# Designing a minibinder for a BFN domain-containing protein

This site asks one small binder to satisfy two kinds of chemistry. The target's strands and loops present a mix of acidic and basic side chains, while a nearby helical stretch offers hydrophobic ones edged with lysines. The target is a BFN domain-containing protein from Nostocales, and the binder is a 92-residue miniprotein that meets it with three helices. All structures and outcomes here are computed, and none is measured in a lab.

Target sequence: MNNLQKSAFTLVIQPEEKIENRVYIIVNYLAKTYLESQWLITEIDATGLLGNRLTSILNNQENTTISSSDFLQLLQEEGQILDLEATLVKSSQEIITVFIRDGYSVDILGVTELLPVNVLNNCIQVDANLFDTQETEISQPKINVVYQKIA

Starting binder: QTPSVTDIMRTLAELKKVRANALSDLVMVEMLEKVNEGKMSSEEFEEYAEVLLELREEAKKKREAGDYKGARIILRAVLKLAKKIEAFLNKL

Predicted structure:
């Protein structure tokens, strides 16, 4: 099995750029390049209509992927994304994960060679291991006890 | 001007702290309301609040030590736990 070489970029905050718009640009470019791709949404915390719709996707315990066109439509909805983790999957392989962190930065992890310079404008390259992911979770007995009691 | 990676990580840890601590505080107030209504025991409240506060202190120590990734991982757990407690309280 071939492992994808990981590299990572973070968006340097620009005063006039909405971070949701950069995610739109990334998704739109990849949608035009990879016609049958799907996006696995593994974390979302957002406000407004956007928040209600995306939270519903994650609250469905069936693992739900969305098409690039549906994702693009959701990214244009009213609201602010505070946390996002979305992974482009093609042919059952995870290619790129896009993050929004605390409504502040956009991070990109994966086969970032697929993204041209204009899509990565104002991003800086970072060590792939610097940022947390959904898969980096704390497991402590006392947290698990609370989860069992409030389940 | 371009912030350093360390500056970005520090800012992200601070922002996550503000969000996580705010929801944790809100949830602890809501739990006290449920205790006063007789829908939650004081022992349950103390147990859940203690876990939230212990995690927040652990994250603070990591942030003060410059371990911004470690702090963020713990703060994500605080935020997730607080959201689950909030959902539980809404069902009471």
């Amino acid at each position: 099995m071939n492992n994808l070489q990981k590299s990572a970029f973070t968006l340097v905050i620009q005063p006039e750029e909405k971070i949701e718009n950069r995610v739109y640009i990334i998704v739109n470019y990849l949608a035009k390049t990879y016609l049958e791709s799907q996006w696995l949404i593994t974390e979302i915390d957002a406000t407004g209509l956007l928040g209600n719709r995306l939270t519903s996707i994650l609250n469905n315990q069936e693992n739900t992927t969305i098409s690039s066109s549906d994702f693009l439509q959701l990214l244009q909805e009213e609201g602010q994304i505070l946390d996002l983790e979305a992974t482009l999957v093609k042919s059952s392989q995870e290619i790129i994960t896009v993050f929004i962190r605390d409504g502040y930065s956009v991070d990109i992890l994966g086969v970032t060679e697929l993204l041209p310079v204009n899509v990565l404008n104002n991003c800086i390259q970072v060590d792939a291991n610097l940022f947390d992911t959904q898969e980096t979770e704390i497991s402590q007995p006392k947290i698990n006890v609370v989860y069992q009691k409030i389940a | 001007q371009t912030p350093s990676v360390t500056d970005i990580m520090r800012t992200l840890a601070e922002l996550k702290k503000v969000r996580a601590n705010a929801l944790s505080d809100l949830v602890m107030v809501e739990m006290l309301e449920k205790v006063n209504e007789g829908k939650m025991s004081s022992e349950e409240f103390e147990e859940y609040a203690e876990v939230l506060l212990e995690l927040r202190e652990e994250a603070k120590k990591k942030r003060e030590a410059g371990d911004y990734k470690g702090a963020r991982i713990i703060l994500r757990a605080v935020l997730k736990l607080a959201k689950k407690i909030e959902a539980f309280l809404n069902k009471l």

Each variant is built from the best design so far, called the parent, and compared with it. Swapped residues always belong to the binder.

## 1. R72→Y

R72, in helix 3, forms salt bridges with the target's D102 and D132 but also lies near the target's positively charged R101. The swap is predicted to strengthen binding, and this variant becomes the parent. Y72 hydrogen-bonds to D102. A neutral ring probably relieves the repulsion from R101 while keeping a polar link to the site.

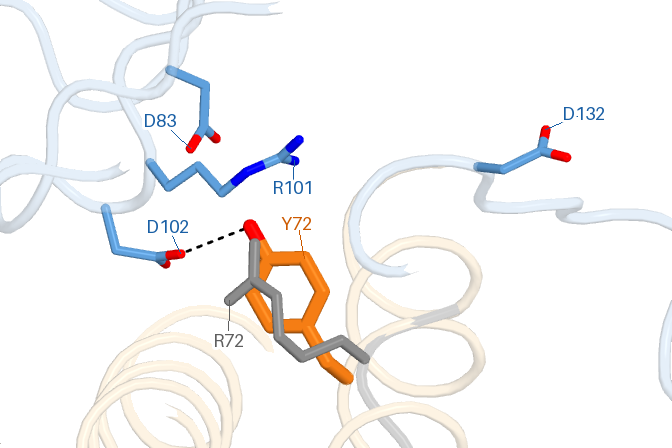
R72→Y near target D83, R101, D102 and D132, with the old side chain gray, the new one orange and target residues blue. These views use one predicted model apiece and draw its polar contacts as dashes; the text counts only contacts that most of the models share.

## 2. R19→Y/R76→H

In helix 1, R19 pairs with target D45, D83 and D102 and leans on L82. In helix 3, R76 pairs with target E43, E85 and E135 and hydrogen-bonds to T133. Predicted binding is sharply reduced, and the parent stays. The binder shifts position, leaving Y19 against D102 and H76 against R101. Losing charge pairs with both acidic clusters is the likely cause, though the swaps cannot be judged separately.

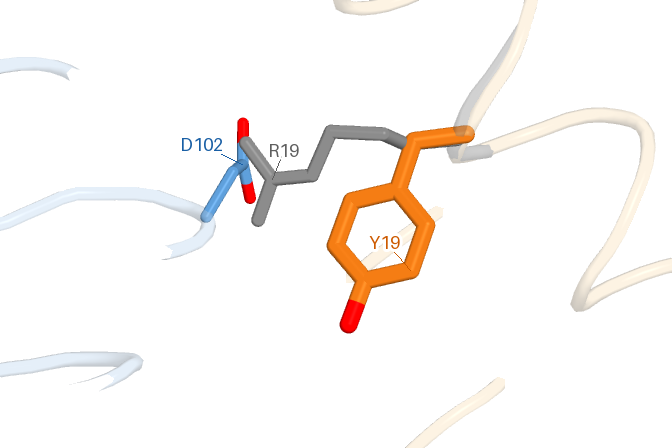
R19→Y near target D102, with the parent laid onto the variant's pose.

## 3. L12→M/K84→R

L12, in helix 1, rests against target R101 and Y104, and K84, in helix 3, against Y147. The pair is predicted to be neutral and is not kept. M12 holds on to R101 but leaves Y104, while R84 still meets Y147. Both swaps preserve the character of the side chain, which may explain why little changes.

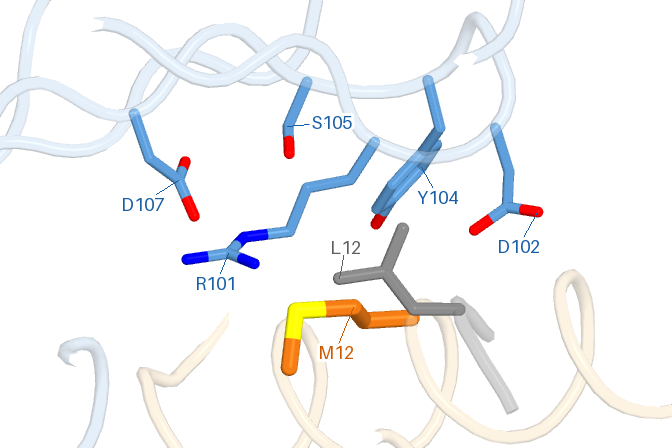
L12→M among target R101, D102, Y104, S105 and D107.

## 4. L55→I/I85→G

L55, in helix 2, contacts target I143, and I85, in helix 3, only grazes I150. Predicted binding is essentially unchanged, so the parent stands. I55 and G85 make just faint contact with those same residues. The binder's V51 now reaches I143, perhaps making up for the looser fit at 55.

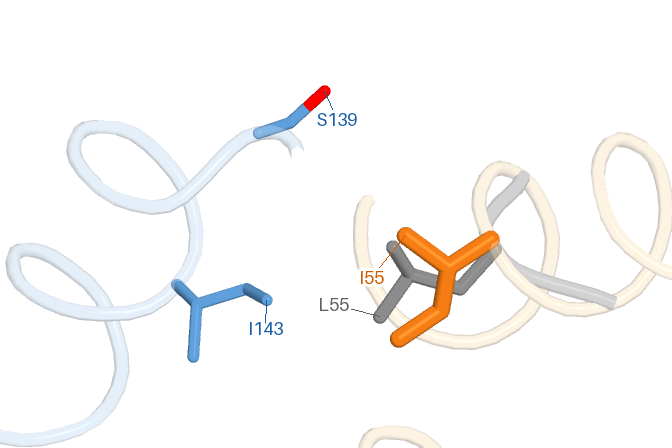
L55→I beside target S139 and I143.

## 5. M9→Q

M9, in helix 1, lies against the target's L130. The variant comes out level in the prediction and is set aside. Q9 only brushes L130, suggesting that this hydrophobic contact contributes little by itself.

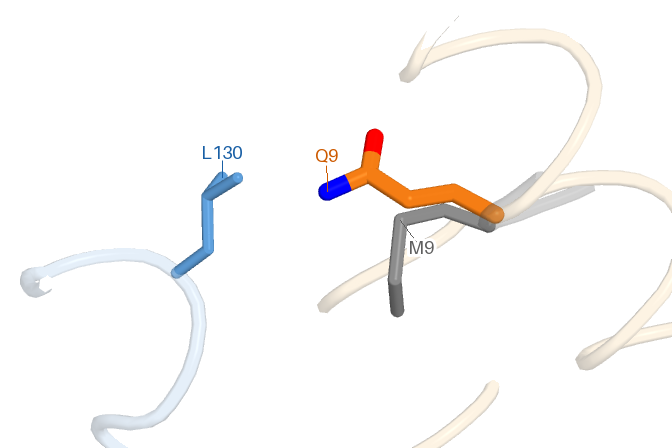
M9→Q next to target L130.

## 6. A77→E

A77, in helix 3, is in marginal contact with target I143. The swap is predicted to leave binding about where it is, and it is not adopted. E77 reaches target I138 and Y147 and hydrogen-bonds to the tyrosine. Meanwhile, the binder's R76 loses its salt bridges to E43 and E85, so gains and losses may cancel.

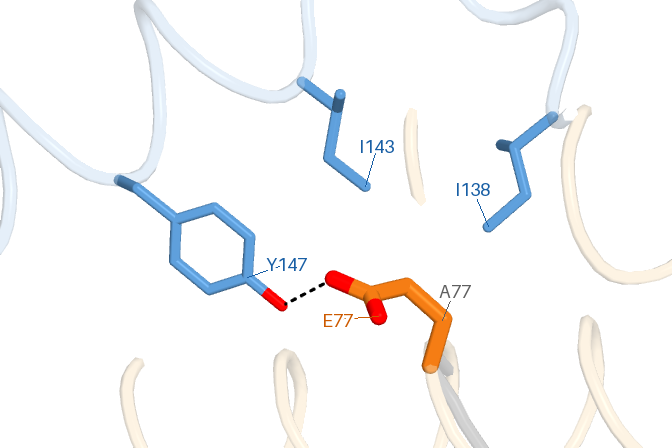
A77→E with target I138, I143 and Y147.

## 7. E47→R/A77→S

E47, in helix 2, forms a salt bridge with target K149, while A77, in helix 3, skims I143. No clear change in binding is predicted, and the parent remains. R47 gives up the salt bridge and scarcely meets K149, and S77 is as peripheral as the alanine. That even a charge reversal is tolerated suggests the pairing with K149 is dispensable.

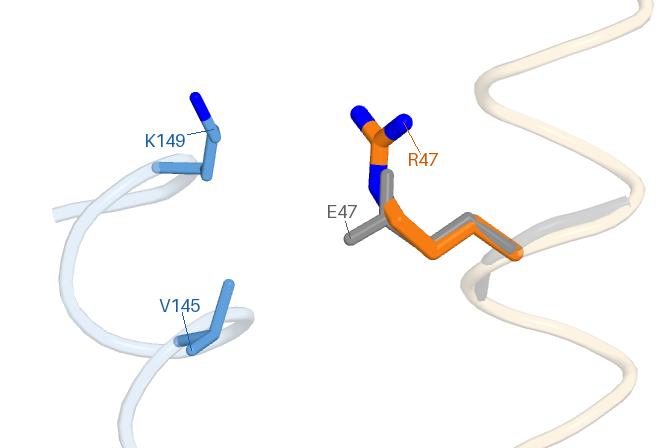
E47→R near target V145 and K149.

## 8. V51→L/Y72→W

V51, in helix 2, sits against target K142, and Y72, in helix 3, hydrogen-bonds to D102. Together the swaps are predicted to be neutral, and neither is carried forward. L51 spreads across K142, I143 and V146. W72 keeps the bond to D102 and adds contact with R101 and F131. Both sites seem to have room for larger groups, but the added contact brings no evident gain.

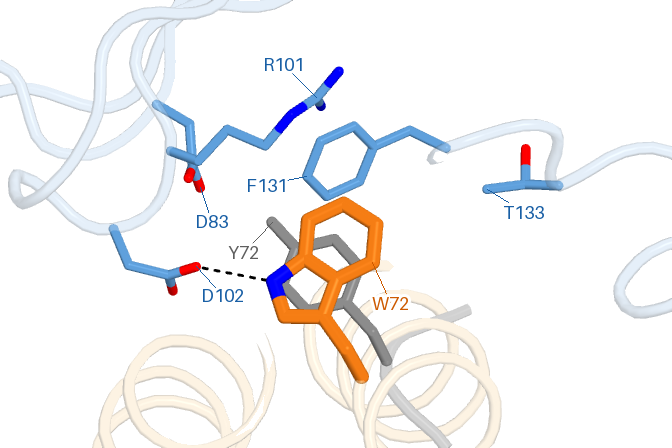
Y72→W among target D83, R101, D102, F131 and T133.

## 9. Y72→E/F88→E

Both positions are in helix 3, where Y72 hydrogen-bonds to target D102 and F88 covers I150. This variant comes out far behind in the prediction and is dropped. E72 gains a salt bridge to R101 but puts negative charge beside D102, while E88 brings a carboxylate against the hydrophobic I150. Either mismatch could be responsible. With opposite charges adjacent on the target, a charged residue at 72 probably repels one as it attracts the other.

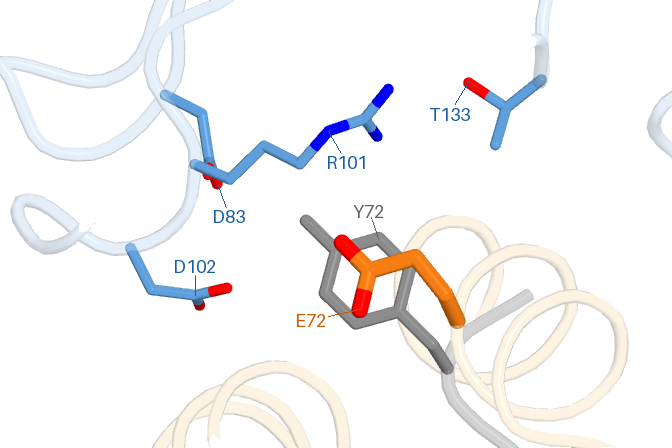
Y72→E with target D83, R101, D102 and T133.

## 10. I74→V

I74, in helix 3, has no consistent contact with the target. Predicted binding holds steady, and the parent is retained. Although smaller, V74 now touches target I138, a contact that appears too minor to matter.

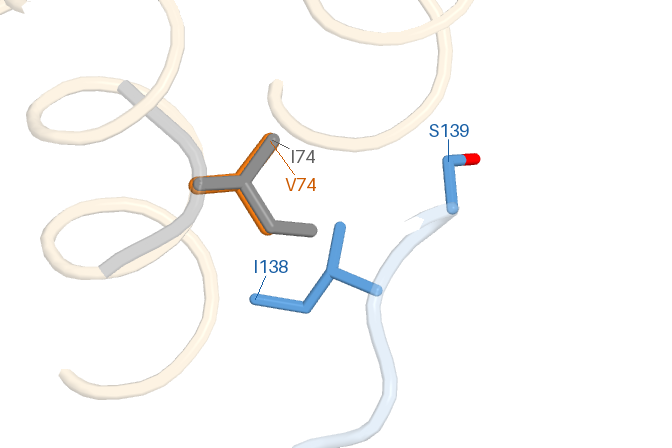
I74→V near target I138 and S139.

## 11. I85→L

I85, in helix 3, just reaches target I150. The swap is predicted to be neutral and is not taken up. L85 fits more closely against I150. Since glycine is also tolerated here in variant 4, this position probably carries little of the interface.

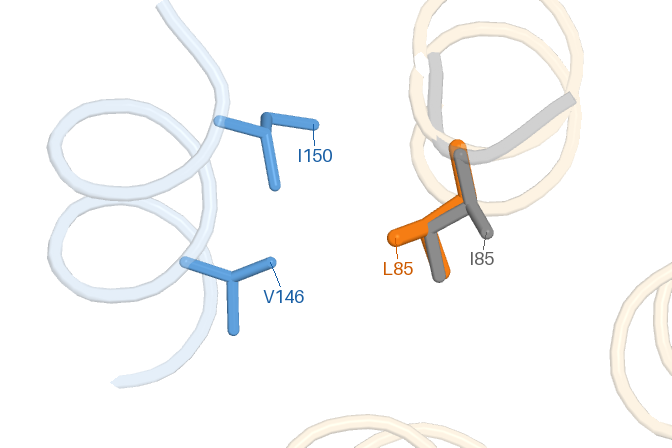
I85→L beside target V146 and I150.

## 12. I8→N

I8, in helix 1, nestles against V12 on a target strand. The swap is predicted to diminish binding greatly, so the parent is kept. The binder settles into a different position, with N8 against target I124 and Q125 and hydrogen-bonded to the Q125 backbone. The binder's T11 also loses target Y104. A polar amide likely cannot replace the hydrophobic contact that holds this end of helix 1 in place.

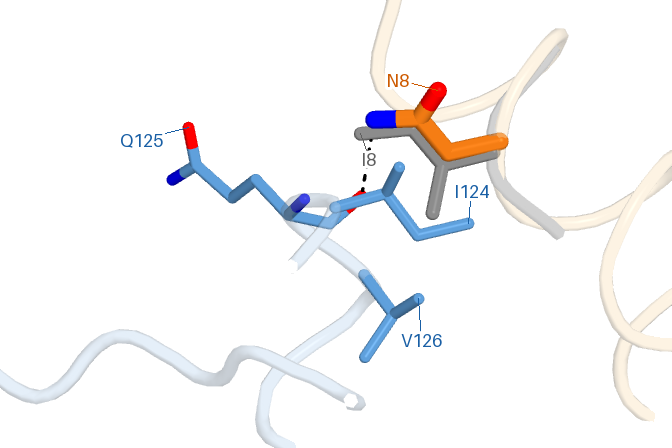
I8→N near target I124, Q125 and V126, with the parent laid onto the variant's pose.

## 13. P3→L/R19→Y

P3, in the loop before helix 1, lightly touches target V12 and I124. R19 ties helix 1 to target D45, D83 and D102 and lies against L82. The pair is predicted to be strongly deleterious and is discarded. No reliable bound structure emerges, so there are no new contacts to read. R19→Y, shared with variant 2, is the likelier cause, though neither variant tests it alone.

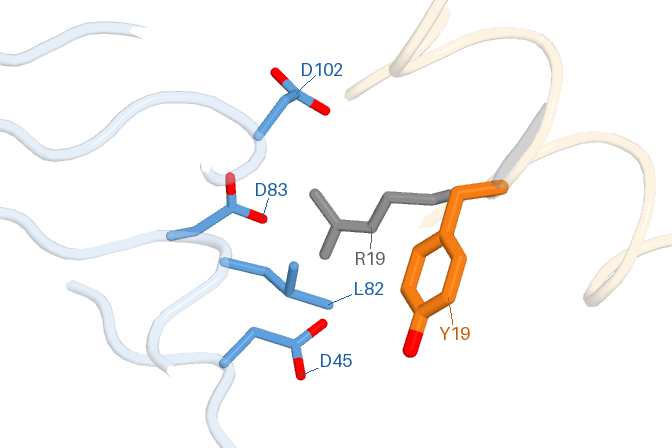
R19→Y with target D45, L82, D83 and D102, the variant laid onto the parent's pose.

## 14. L12→I/K84→E

L12, in helix 1, contacts target R101 and Y104, and K84, in helix 3, lies along Y147. The variant comes out even in the prediction, leaving the parent in place. I12 and E84 keep the same partners. With lysine, arginine and glutamate all accepted at 84, the contact with Y147 probably depends more on the side chain's carbon stem than on its charge.

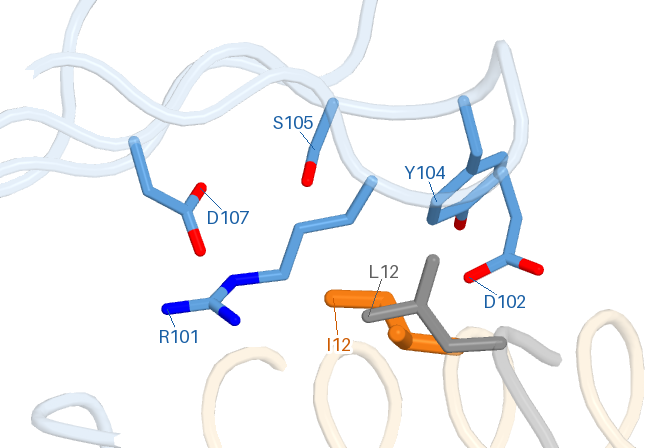
L12→I among target R101, D102, Y104, S105 and D107.

## 15. E58→K

E58, in helix 2, makes no lasting contact with the target. Predicted binding is about the same, and the swap is left behind. K58 approaches target E137 without forming a salt bridge, so the new charge seems to find little to work with.

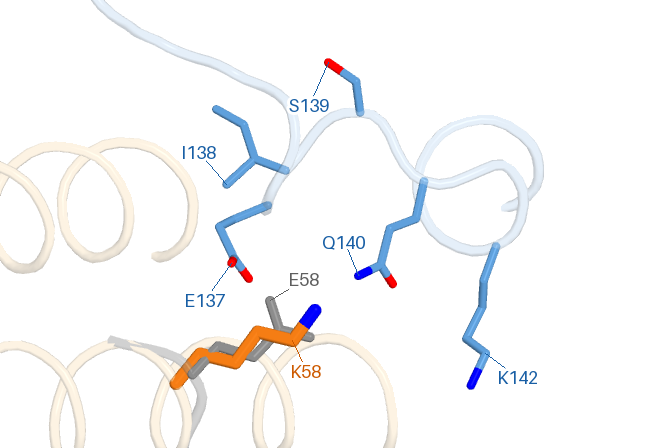
E58→K near target E137, I138, S139, Q140 and K142.

## 16. L12→Q/Y48→K

L12, in helix 1, rests on target R101 and Y104, while Y48, in helix 2, spans V146, K149 and I150. The combination is predicted to boost binding and becomes the new parent. Q12 keeps both of leucine's partners and adds hydrogen bonds to S105 and D107. K48 stays against V146 and I150 but leaves K149, and the binder's Y72 loses its bond to D102.

The amide at 12 plausibly satisfies polar groups that leucine, methionine and isoleucine cannot. However, neither swap is tested alone, so the gain belongs to the pair.

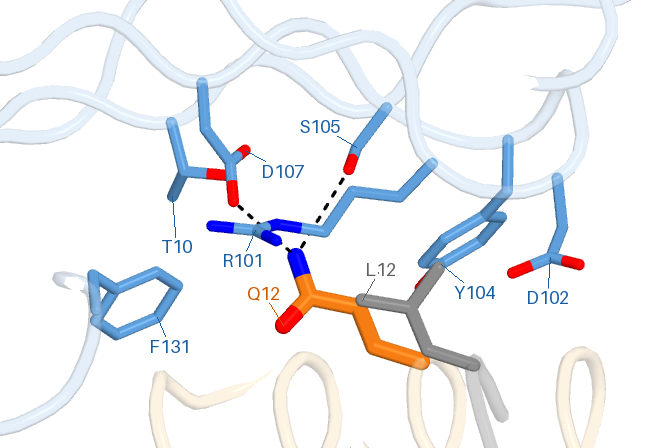
L12→Q with target T10, R101, D102, Y104, S105, D107 and F131.

## 17. R19→D

R19, in helix 1, still bridges target D45, D83 and D102 and touches L82. Aspartate is predicted to weaken binding severely, and the parent stays. The variant cannot be placed on the target with any certainty. A short acidic side chain would forfeit the salt bridges and bring negative charge to an already negative pocket.

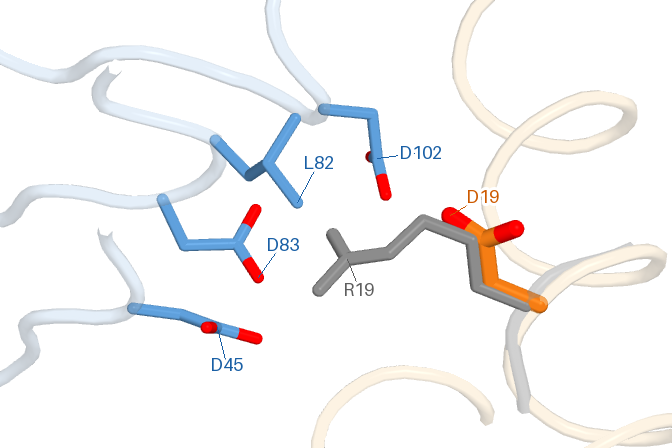
R19→D with target D45, L82, D83 and D102, the variant laid onto the parent's pose.

## 18. R19→E

This swap replaces the same helix 1 arginine, the partner of target D45, L82, D83 and D102. Predicted binding is greatly reduced, and the parent is again retained. Here too, no dependable binding arrangement is found. Glutamate's extra length offers no rescue, which points to the need for positive charge. The setbacks in both tyrosine variants fit that reading.

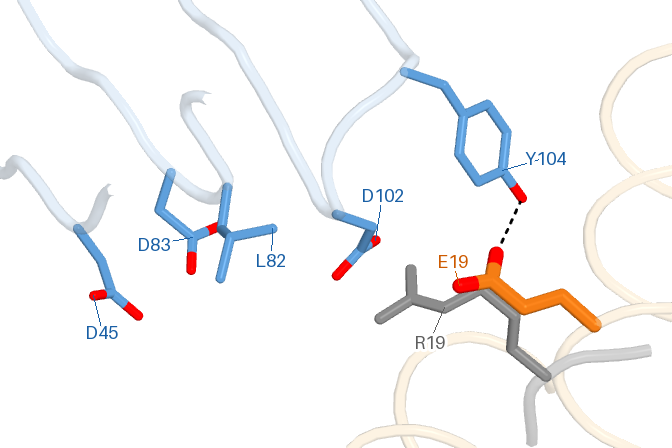
R19→E with target D45, L82, D83, D102 and Y104.

## The resulting design

The best design is variant 16, which carries L12→Q/Y48→K/R72→Y. It comes out far ahead of the starting binder in the prediction, with a confidently modelled interface. In it, Y72 hydrogen-bonds to target R101 and lies against R101 and T133.

Final binder: QTPSVTDIMRTQAELKKVRANALSDLVMVEMLEKVNEGKMSSEEFEEKAEVLLELREEAKKKREAGDYKGAYIILRAVLKLAKKIEAFLNKL

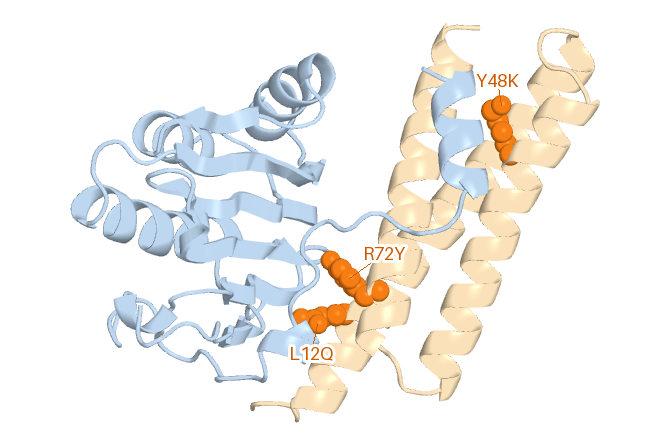
The final complex, with the target pale blue, the binder pale orange and the side chains that differ from the start as orange spheres.

## What this target wants

The predictions favor two anchors on binder helix 1. One is arginine at 19, facing the target's D45, D83 and D102, with binder K16 pairing alongside it. The other is a hydrophobic residue at 8, against target V12. Acids at 19 and asparagine at 8 are the clearest things to avoid, and tyrosine at 19 is also suspect.

At binder position 72, beside the target's oppositely charged R101 and D102, the predictions favor a neutral aromatic that can hydrogen-bond. Tyrosine serves, and tryptophan does about as well when paired with V51→L. Glutamine at 12, reaching target S105 and D107, is favored together with lysine at 48.

Binder R76, facing acidic residues, and F88, covering target I150, are prudent to keep, although each is changed only alongside another swap. Binder positions 9, 47, 51, 55, 58, 74, 77, 84 and 85 tolerate the swaps tried, and extra contact there does not by itself improve predicted binding.